The target is a SnoaL-like domain-containing protein from Actinomycetes; the sequence shown may be one domain of it.

Target sequence: MTGVATDRAAMTGLWDAWTEMWNGATGLAGKIVTEDFRIAFGTRIPAADAIRGPRDLAAFVDGFRAGYEALVYRTDIGPAVDGGLVACRWVADFTKAGVERRTGGIDMLRVEDGAGGPRIAEVWSLTGTRSL

Starting binder sequence: SFTIRVNNLPEVTVTKEEDEAPDDLARKVKRKLRAVGAINVEVEALQTGLEEYTIQITDEDGNAPTSYTDEGSPFKKAPSEAPNTVYLDYTAD

Computed backbone of the complex, before any changes:
């Protein structure tokens, strides 16, 4: 293995931390994303268009989670790793207005190398309208 | 479904189809409004949560569109601070 296994382990670790961050560990944002981090959703979320870097991301995630009880993200399929690209199918289980729901989607992360190690620079997030 | 009217133009009824993508619904709203003469409207779907969306309808001519939803409708009219804009919230199927 000439570095591919190490790259995969690092990329899988970033995916796991991304998931933990969305599960409420928003302090991880500063360790896993770049200072110029951006995210785009398949259907536009105006507040997300303004995100630059880890502080904006952490605040956005905290606000997003505040609308739900028992919100839990987990990996369903993946991650698939190719170089600095990580794609993964995820599932969210949550309660809203007393009703248990499940939705899912696919995130693609673009990872950059930097002086402090690899960090997520961009994310494209597609939420499905169909339950998994 | 909901109804919407721009100025003195004919009222339109918009029904969301099962599994219809939010952007497709927004395009349908705009198409129906333009078909009755509302040529200066902008319509956009925005995501507000995991399964939550809103259809934003803006009349560039400066008058807020009038909209109605029945109690059984999957759409709810939402507050707007902009005088020429109406929001119709819904949860995906």
């Amino acid at each position: 293995m000439t570095g591919v296994a190490t790259d995969r382990a690092a990329m899988t670790g970033l995916w796991d931390a991304w998931t933990e961050m969305w599960n409420g560990a928003t302090g991880l944002a500063g360790k896993i994303v770049t200072e110029d981090f951006r995210i785009a959703f398949g259907t536009r979320i105006p507040a997300a268009d303004a995100i630059r870097g880890p502080r904006d991301l952490a605040a956005f995630v905290d606000g997003f989670r505040a609308g739900y009880e028992a919100l839990v993200y987990r990996t369903d399929i993946g991650p698939a790793v190719d170089g600095g690209l990580v794609a993964c199918r995820w599932v969210a289980d949550f309660t809203k207005a007393g009703v248990e729901r499940r939705t899912g989607g696919i995130d693609m992360l673009r990872v950059e190398d930097g002086a402090g190690g690899p960090r997520i620079a961009e994310v494209w997030s597609l939420t499905g309208t169909r339950s998994l | 479904s909901f109804t919407i009217r721009v100025n003195n133009l004919p009222e339109v009824t918009v029904t969301k189809e099962e599994d219809e993508a939010p952007d497709d619904l927004a395009r349908k709203v705009k198409r129906k409004l333009r078909a009755v003469g509302a040529i200066n409207v902008e319509v956009e779907a925005l995501q507000t949560g995991l399964e939550e969306y809103t259809i934003q309808i803006t009349d560039e001519d400066g008058n807020a569109p009038t909209s109605y939803t029945d109690e059984g409708s999957p759409f709810k009219k939402a507050p707007s601070e902009a005088p020429n804009t109406v929001y119709l919230d819904y949860t995906a199927d």

Every structure and every effect on binding described here was computed, not measured in an experiment.

### Round 1: S67->A

The mutation S67->A seems to leave predicted affinity intact. Residue 67 of the binder lies on strand 5, and neither the serine nor the alanine made any steady contact with the target. Removing one small hydroxyl so far from the interface probably gave the target nothing to respond to. The working design kept S67.

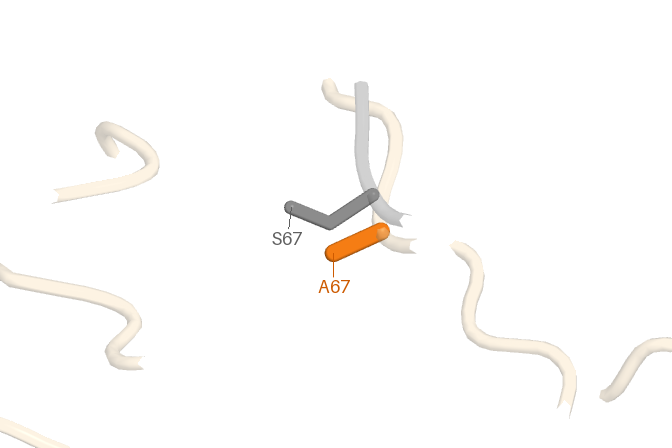
Binder mutation S67->A, with the old side chain in gray and the new one in orange; target residues, blue in these close-ups, all lie too far away to be drawn. These views use one predicted model apiece and draw its polar contacts as dashes; the text goes by what most predictions agree on, which may be fewer bonds.

### Round 2: E51->Y, E52->D, A92->L and D93->E

Our calculations indicated that the combination of E51->Y, E52->D, A92->L and D93->E strongly disfavored complex formation with the target. In the working design, the binder's E51, in a loop, lay against F94 and T103 of the target and formed a salt bridge with R101. Y51 still touched all three and reached R130 and S131 as well, with a hydrogen bond to the backbone of S131, but the salt bridge was gone. On strand 4, D52 kept its hydrogen bond to the target's Y68 and its contact with K96. The loop residues 92 and 93 had only grazed the target before, and still did little. The binder's L50 also lost its contact with A92 of the target. Losing a negative charge beside R101 may have contributed, but four mutations came together and none can be blamed alone. All four were dropped.

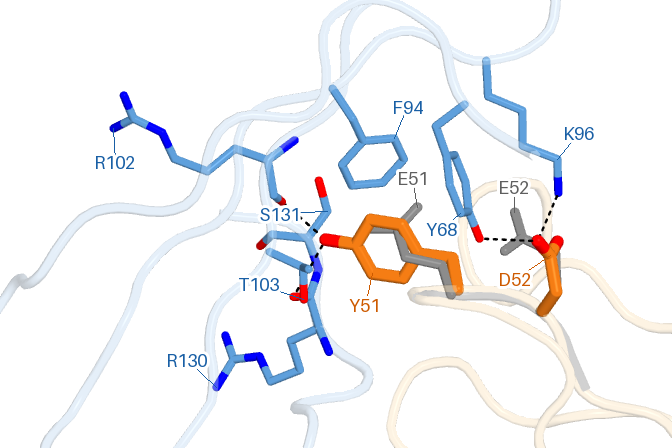
Binder mutations E51->Y and E52->D beside target residues Y68, F94, K96, R102, T103, R130 and S131.

### Round 3: E51->D

If I had to sum up E51->D in a word, it'd be better, as far as the model can predict. The binder's loop residue 51 kept its acid, now on a side chain one carbon shorter. D51 held the salt bridge with the target's R101 and still lay against F94, while the contact with T103 disappeared. One inference is that the charge matters here more than reach, so the shorter acid could serve R101 with less bulk to accommodate. D51 was carried forward into the working design.

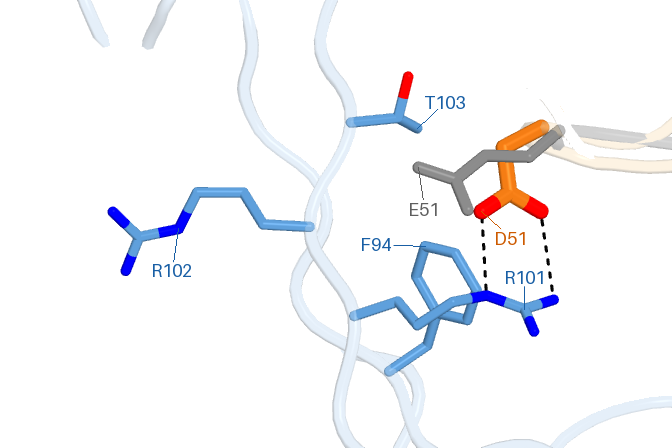
Binder mutation E51->D beside target residues F94, R101, R102 and T103.

### Round 4: E60->K

Variant E60->K behaved as a binder equivalent to the running best in the predictions. Residue 60 sits in a binder loop with no steady target contact, and the lysine found none either. Even a full reversal of charge probably matters little at this distance. Elsewhere, the binder's D19 formed a salt bridge with R130 of the target that the working design's model had lacked, without any visible benefit. E60 stayed.

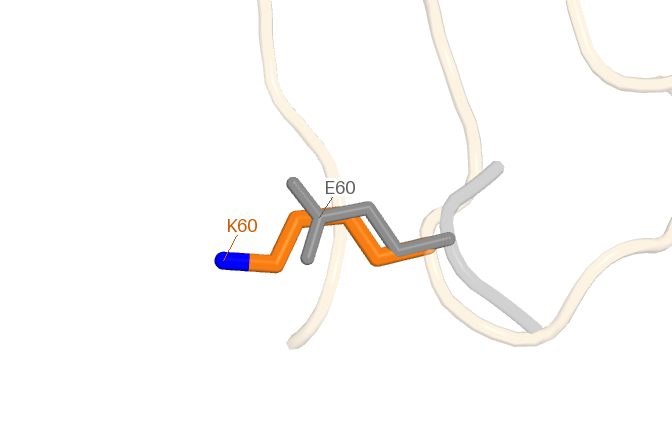
Binder mutation E60->K, with no target residue close enough to be drawn.

### Round 5: L46->D

L46->D vs. the running best: weaker, by prediction. The binder's L46, on strand 3, rested against R44 and P46 of the target. D46 still touched P46 and gained a salt bridge with R44, and the binder's P22 picked up a contact with T43. Against that, the binder's E52 lost its hydrogen bond to the target's Y68. The new ion pair apparently did not repay the loss of a greasy side chain, perhaps because the binder's E44 already offered R44 a negative charge. L46 was retained.

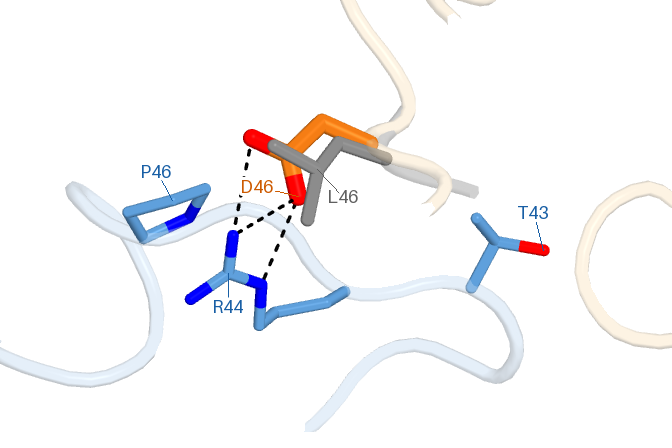
Binder mutation L46->D beside target residues T43, R44 and P46.

### Round 6: T91->I

The mutation T91->I seems to leave predicted affinity intact. T91, on the binder's strand 6, only grazed the target's R101; the larger isoleucine settled against it more fully. The salt bridge between the binder's D19 and the target's R130 also appeared. Since D51 already paired with R101, extra hydrophobic contact there may have had little to add. T91 remained in the working design.

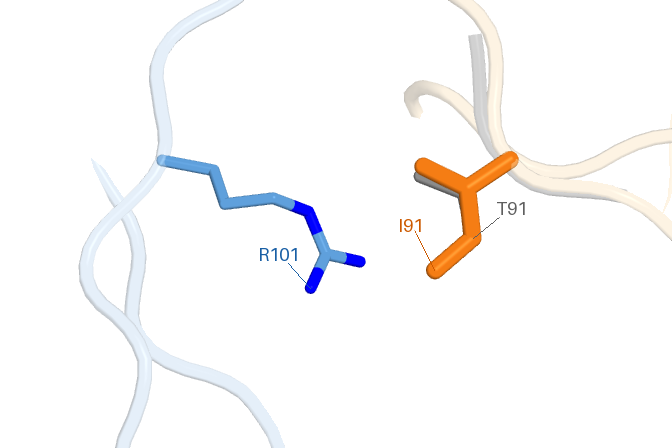
Binder mutation T91->I beside target residue R101.

### Round 7: G49->A

Our calculations indicated that G49->A disfavored complex formation with the target. G49 is a loop residue of the binder that lightly touched F64 and Y68 of the target, and A49 did the same. The change showed up next door: the binder's L50 lost its contacts with L71, Y73 and A92, although D51 gained a hydrogen bond to the target's Y68. The likeliest reading is that even one added methyl group crowds this spot and costs L50 part of its hydrophobic surroundings. G49 was kept.

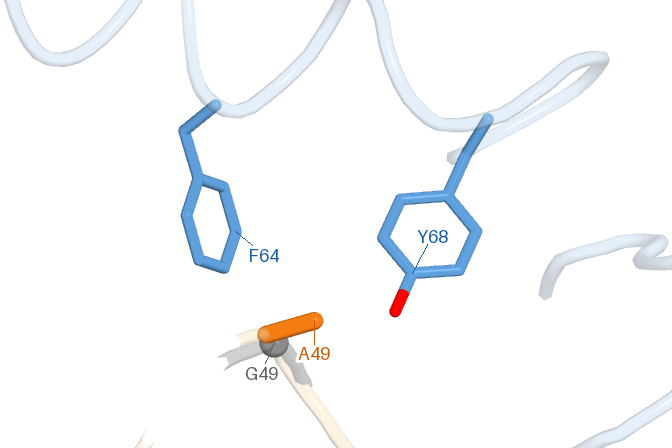
Binder mutation G49->A beside target residues F64 and Y68.

### Round 8: L46->F, G49->A, D51->T and Y53->E

If I had to sum up the set L46->F, G49->A, D51->T and Y53->E in a word, it'd be worse, and by a wide predicted margin. The model could not place this variant on the target with any confidence, so its new contacts cannot be read. What was at stake is clearer: L46 against R44 and P46, D51 in its salt bridge with R101, and the strand 4 residue Y53 against T43. G49->A had already been unfavorable by itself, though by less than this. Replacing D51 with threonine also took away the charge facing R101, a plausible contributor, but the shares of the four mutations cannot be separated. None was adopted.

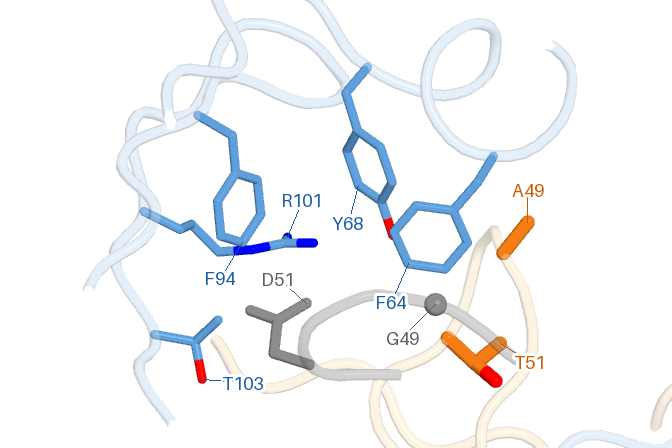
Binder mutations G49->A and D51->T, laid onto the earlier design's pose, beside target residues F64, Y68, F94, R101 and T103.

### Round 9: L46->I

Variant L46->I behaved as a binder equivalent to the running best, again by prediction. On strand 3 of the binder, I46 kept the contact with the target's P46 but gave up the one with R44, while the D19 salt bridge with R130 appeared. Leucine and isoleucine are equally greasy and nearly the same size, which probably explains the tie. The working design kept L46.

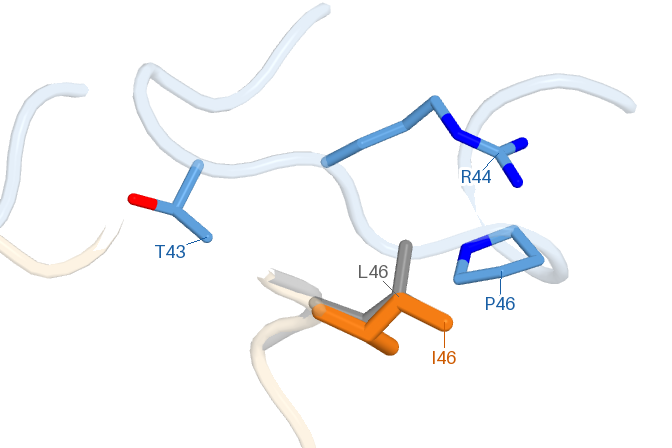
Binder mutation L46->I beside target residues T43, R44 and P46.

### Round 10: E44->R, L46->I, Q47->E and G49->W

The set E44->R, L46->I, Q47->E and G49->W vs. the running best: far weaker, the model predicted. No trustworthy placement on the target emerged, so only the old contacts can be discussed. On the binder's strand 3, E44 had formed a salt bridge with the target's R44, and Q47 had lain against T43 and I45 while pairing backbone to backbone with R44. L46->I had been harmless alone, so suspicion falls on the other three. Arginine at position 44 would set positive against positive, which is one likely source of trouble, though not a proven one. All four were discarded.

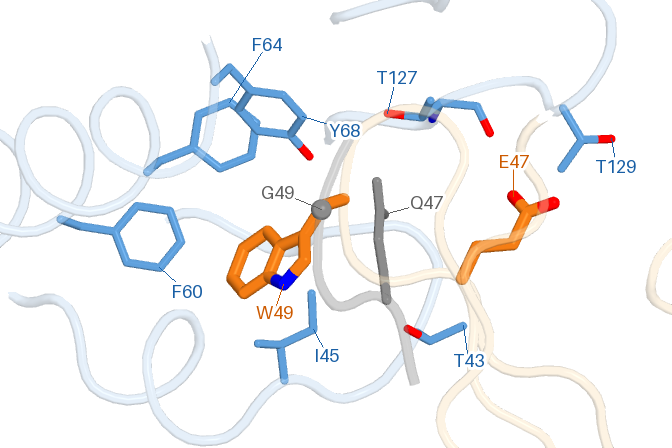
Binder mutations Q47->E and G49->W beside target residues T43, I45, F60, F64, Y68, T127 and T129.

### Round 11: L9->K, D23->N, Y68->E and T91->I

Together, L9->K, D23->N, Y68->E and T91->I seem to enhance predicted affinity. The clearest new contact came from helix 1 of the binder, where D23 had only skimmed G42 and T43 of the target; the side chain of N23 formed a hydrogen bond to the backbone of G42. I91 lay against R101, as it had when tested alone without effect. The binder's residues 9 and 68 touched nothing on the target before or after. Asparagine's neutral, polar side chain may suit the G42 backbone, but no variant isolated it, so the gain belongs to the group. All four mutations joined D51 in the working design.

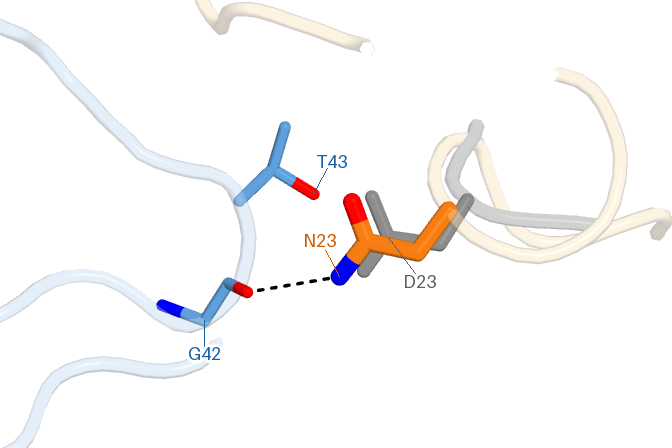
Binder mutation D23->N beside target residues G42 and T43.

### Round 12: A45->Q

Our calculations indicated that A45->Q disfavored complex formation with the target. A45, on the binder's strand 3, had grazed T43 and R44; Q45 lay more firmly against T43, and N23 gained a hydrogen bond to that same threonine. The binder's L46 lost its contact with R44, but L46->I had lost it too without penalty. The contacts therefore do not explain the drop. A45 stayed.

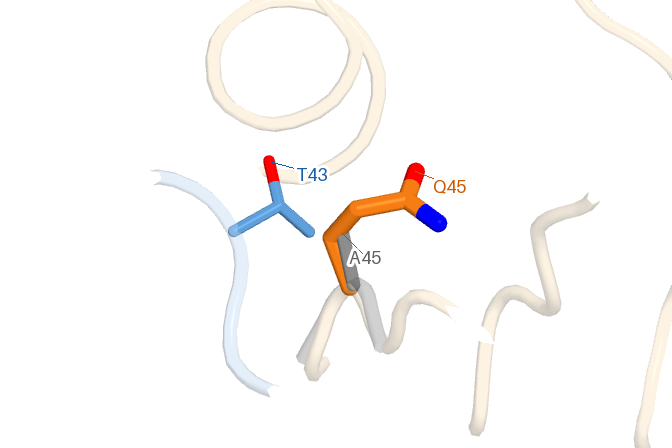
Binder mutation A45->Q beside target residue T43.

### Round 13: L46->R, Q47->E, E52->N and D93->N

If I had to sum up L46->R, Q47->E, E52->N and D93->N in a word, it'd be worse, with a large predicted loss. R46 still touched the target's P46 but no longer R44. Q47 had contacted T43 and I45, paired with the backbone of R44 and formed a hydrogen bond to T127; E47 kept only T43, with a hydrogen bond from its own backbone. E52 had held Y68 by a hydrogen bond and K96 by a salt bridge, whereas N52 merely brushed K96. The binder's Y53 also lost T43, and residue 93 remained marginal. Removing the negative charge opposite K96 probably hurt, but the mutations cannot be ranked. The working design was unchanged.

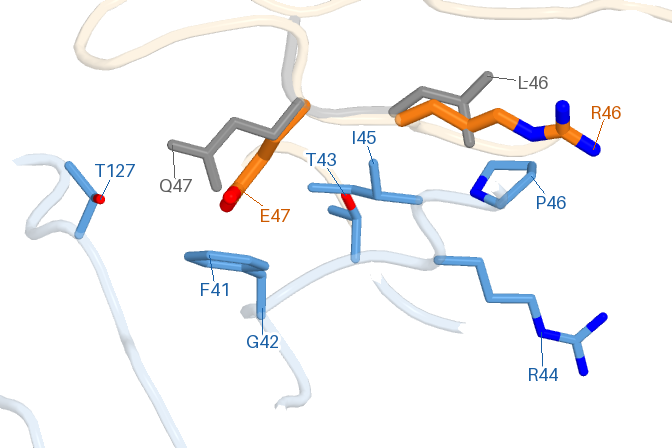
Binder mutations L46->R and Q47->E beside target residues F41, G42, T43, R44, I45, P46 and T127.

### Round 14: D19->M, E44->Y, D51->Y and I91->M

The variant carrying D19->M, E44->Y, D51->Y and I91->M behaved as a severely compromised binder in the predictions. Once more the model gave no reliable placement, so the new side chains have no contacts to interpret. Before the change, the binder's D19 sat near R130, E44 and D51 formed salt bridges with R44 and R101, and I91 leaned on R101. Three acids facing target arginines were thus removed at once, a likely reason for the collapse, though the individual contributions are unknown. None was kept.

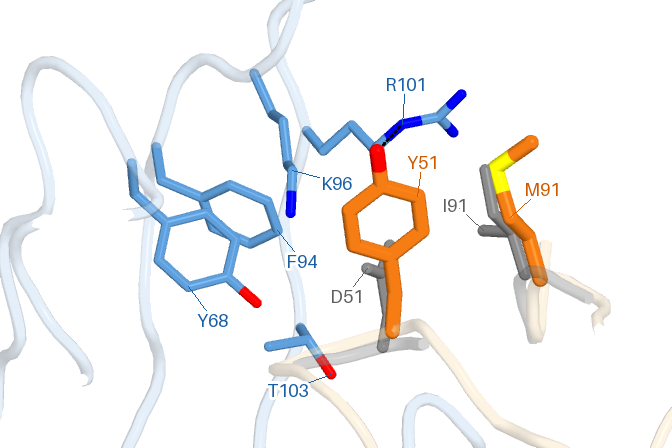
Binder mutations D51->Y and I91->M beside target residues Y68, F94, K96, R101 and T103.

### Round 15: L50->M

L50->M vs. the running best: equivalent, according to the model. The binder's L50 sat in a loop among F64, Y68, L71, Y73, W90, A92, F94 and T103 of the target, with its backbone hydrogen-bonded to Y68. M50 kept that hydrogen bond and every neighbor except A92. The binder's Q47 lost its hydrogen bond to T127, while D19 gained its salt bridge with R130. Methionine is also hydrophobic and of similar size, so it probably fills the same space. L50 was kept.

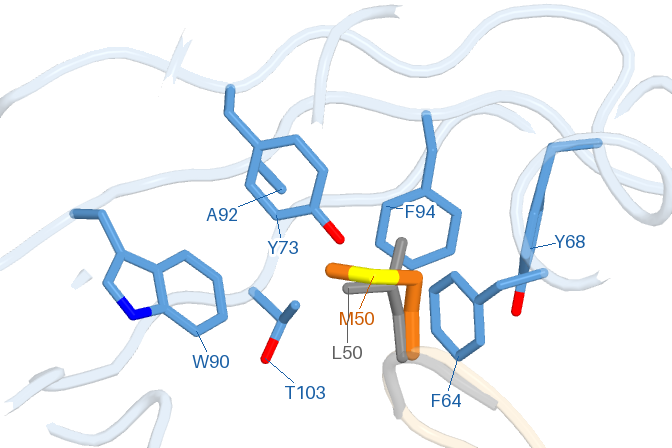
Binder mutation L50->M beside target residues F64, Y68, Y73, W90, A92, F94 and T103.

### Round 16: Y53->F

The mutation Y53->F seems to leave predicted affinity intact. On the binder's strand 4, both the tyrosine and the phenylalanine lay against T43 of the target, and the D19 salt bridge with R130 appeared again. The two side chains differ only by a hydroxyl, which apparently does no essential work here. The working design kept Y53.

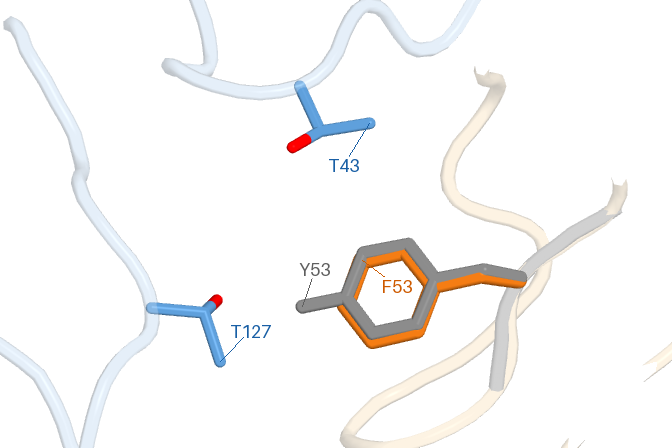
Binder mutation Y53->F beside target residues T43 and T127.

### Round 17: D51->W

Our calculations indicated that D51->W strongly disfavored complex formation with the target. W51 still lay against F94 and R101, but the salt bridge with R101 was lost, and the binder's E52 no longer rested against K96. With only this residue changed, the result can be assigned to position 51: a large aromatic surface seems a poor substitute for a compact negative charge. D51 remained.

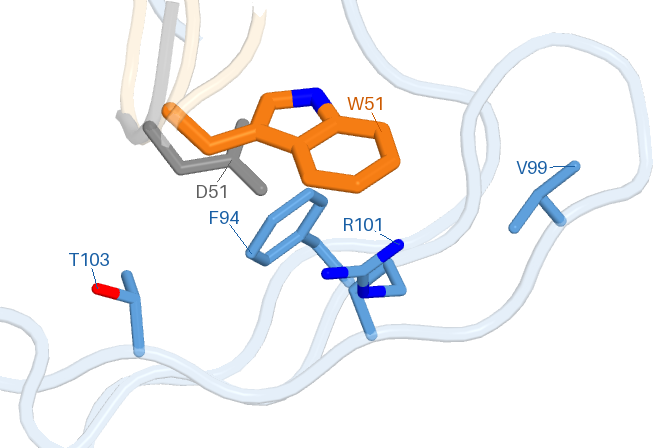
Binder mutation D51->W beside target residues F94, V99, R101 and T103.

### The final design

The best design overall was the one reached in round 11, predicted to be far better than the start. It carries L9->K, D23->N, E51->D, Y68->E and T91->I.

Final binder sequence: SFTIRVNNKPEVTVTKEEDEAPNDLARKVKRKLRAVGAINVEVEALQTGLDEYTIQITDEDGNAPTSETDEGSPFKKAPSEAPNTVYLDYIAD

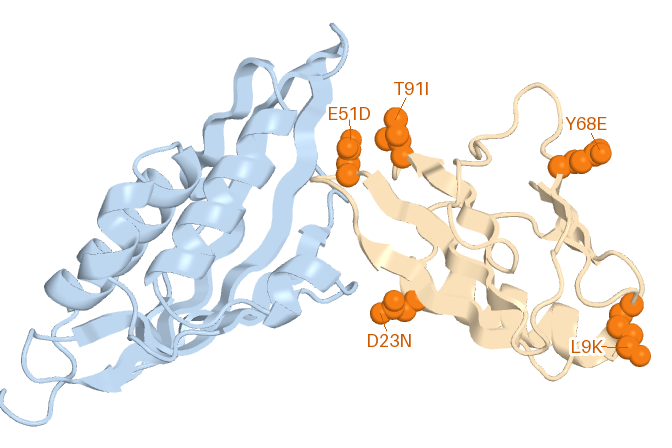
The whole final complex, with the target in pale blue, the binder in pale orange and the side chains that differ from the start as orange spheres.

### What this target wants from a binder

The predictions favor a greasy side chain at the binder's position 50, surrounded by the target's F64, Y68, L71, Y73, W90 and F94. Leucine and methionine served equally well. Position 49 beside it should stay glycine, since even alanine was unfavorable.

Position 51 calls for a short acid facing R101. Aspartate surpassed glutamate, and tryptophan was much worse; tyrosine and threonine appeared only in groups that failed. Acids also look right at position 44, opposite R44, and at position 52, near K96 and Y68, but replacements there were tried only in combination, so the support is weaker.

Along strand 3, position 46 favors leucine or isoleucine against P46, and aspartate was worse despite its salt bridge with R44. Position 45 favors small alanine over glutamine. Glutamine at 47 is worth keeping for its contacts with T43, I45 and T127, although glutamate was tested there only within failing groups. At position 53, tyrosine and phenylalanine were interchangeable against T43.

Asparagine at position 23 is promising for its hydrogen bond to the G42 backbone, but its benefit was never separated from that of its companions. Isoleucine at 91 was neutral alone, and the D19 salt bridge with R130 came and went among variants of equal standing, so neither looks decisive. What the predictions most advise against is bulk at position 49, an aromatic at 51, and the loss of several acids that face the target's arginines and lysine.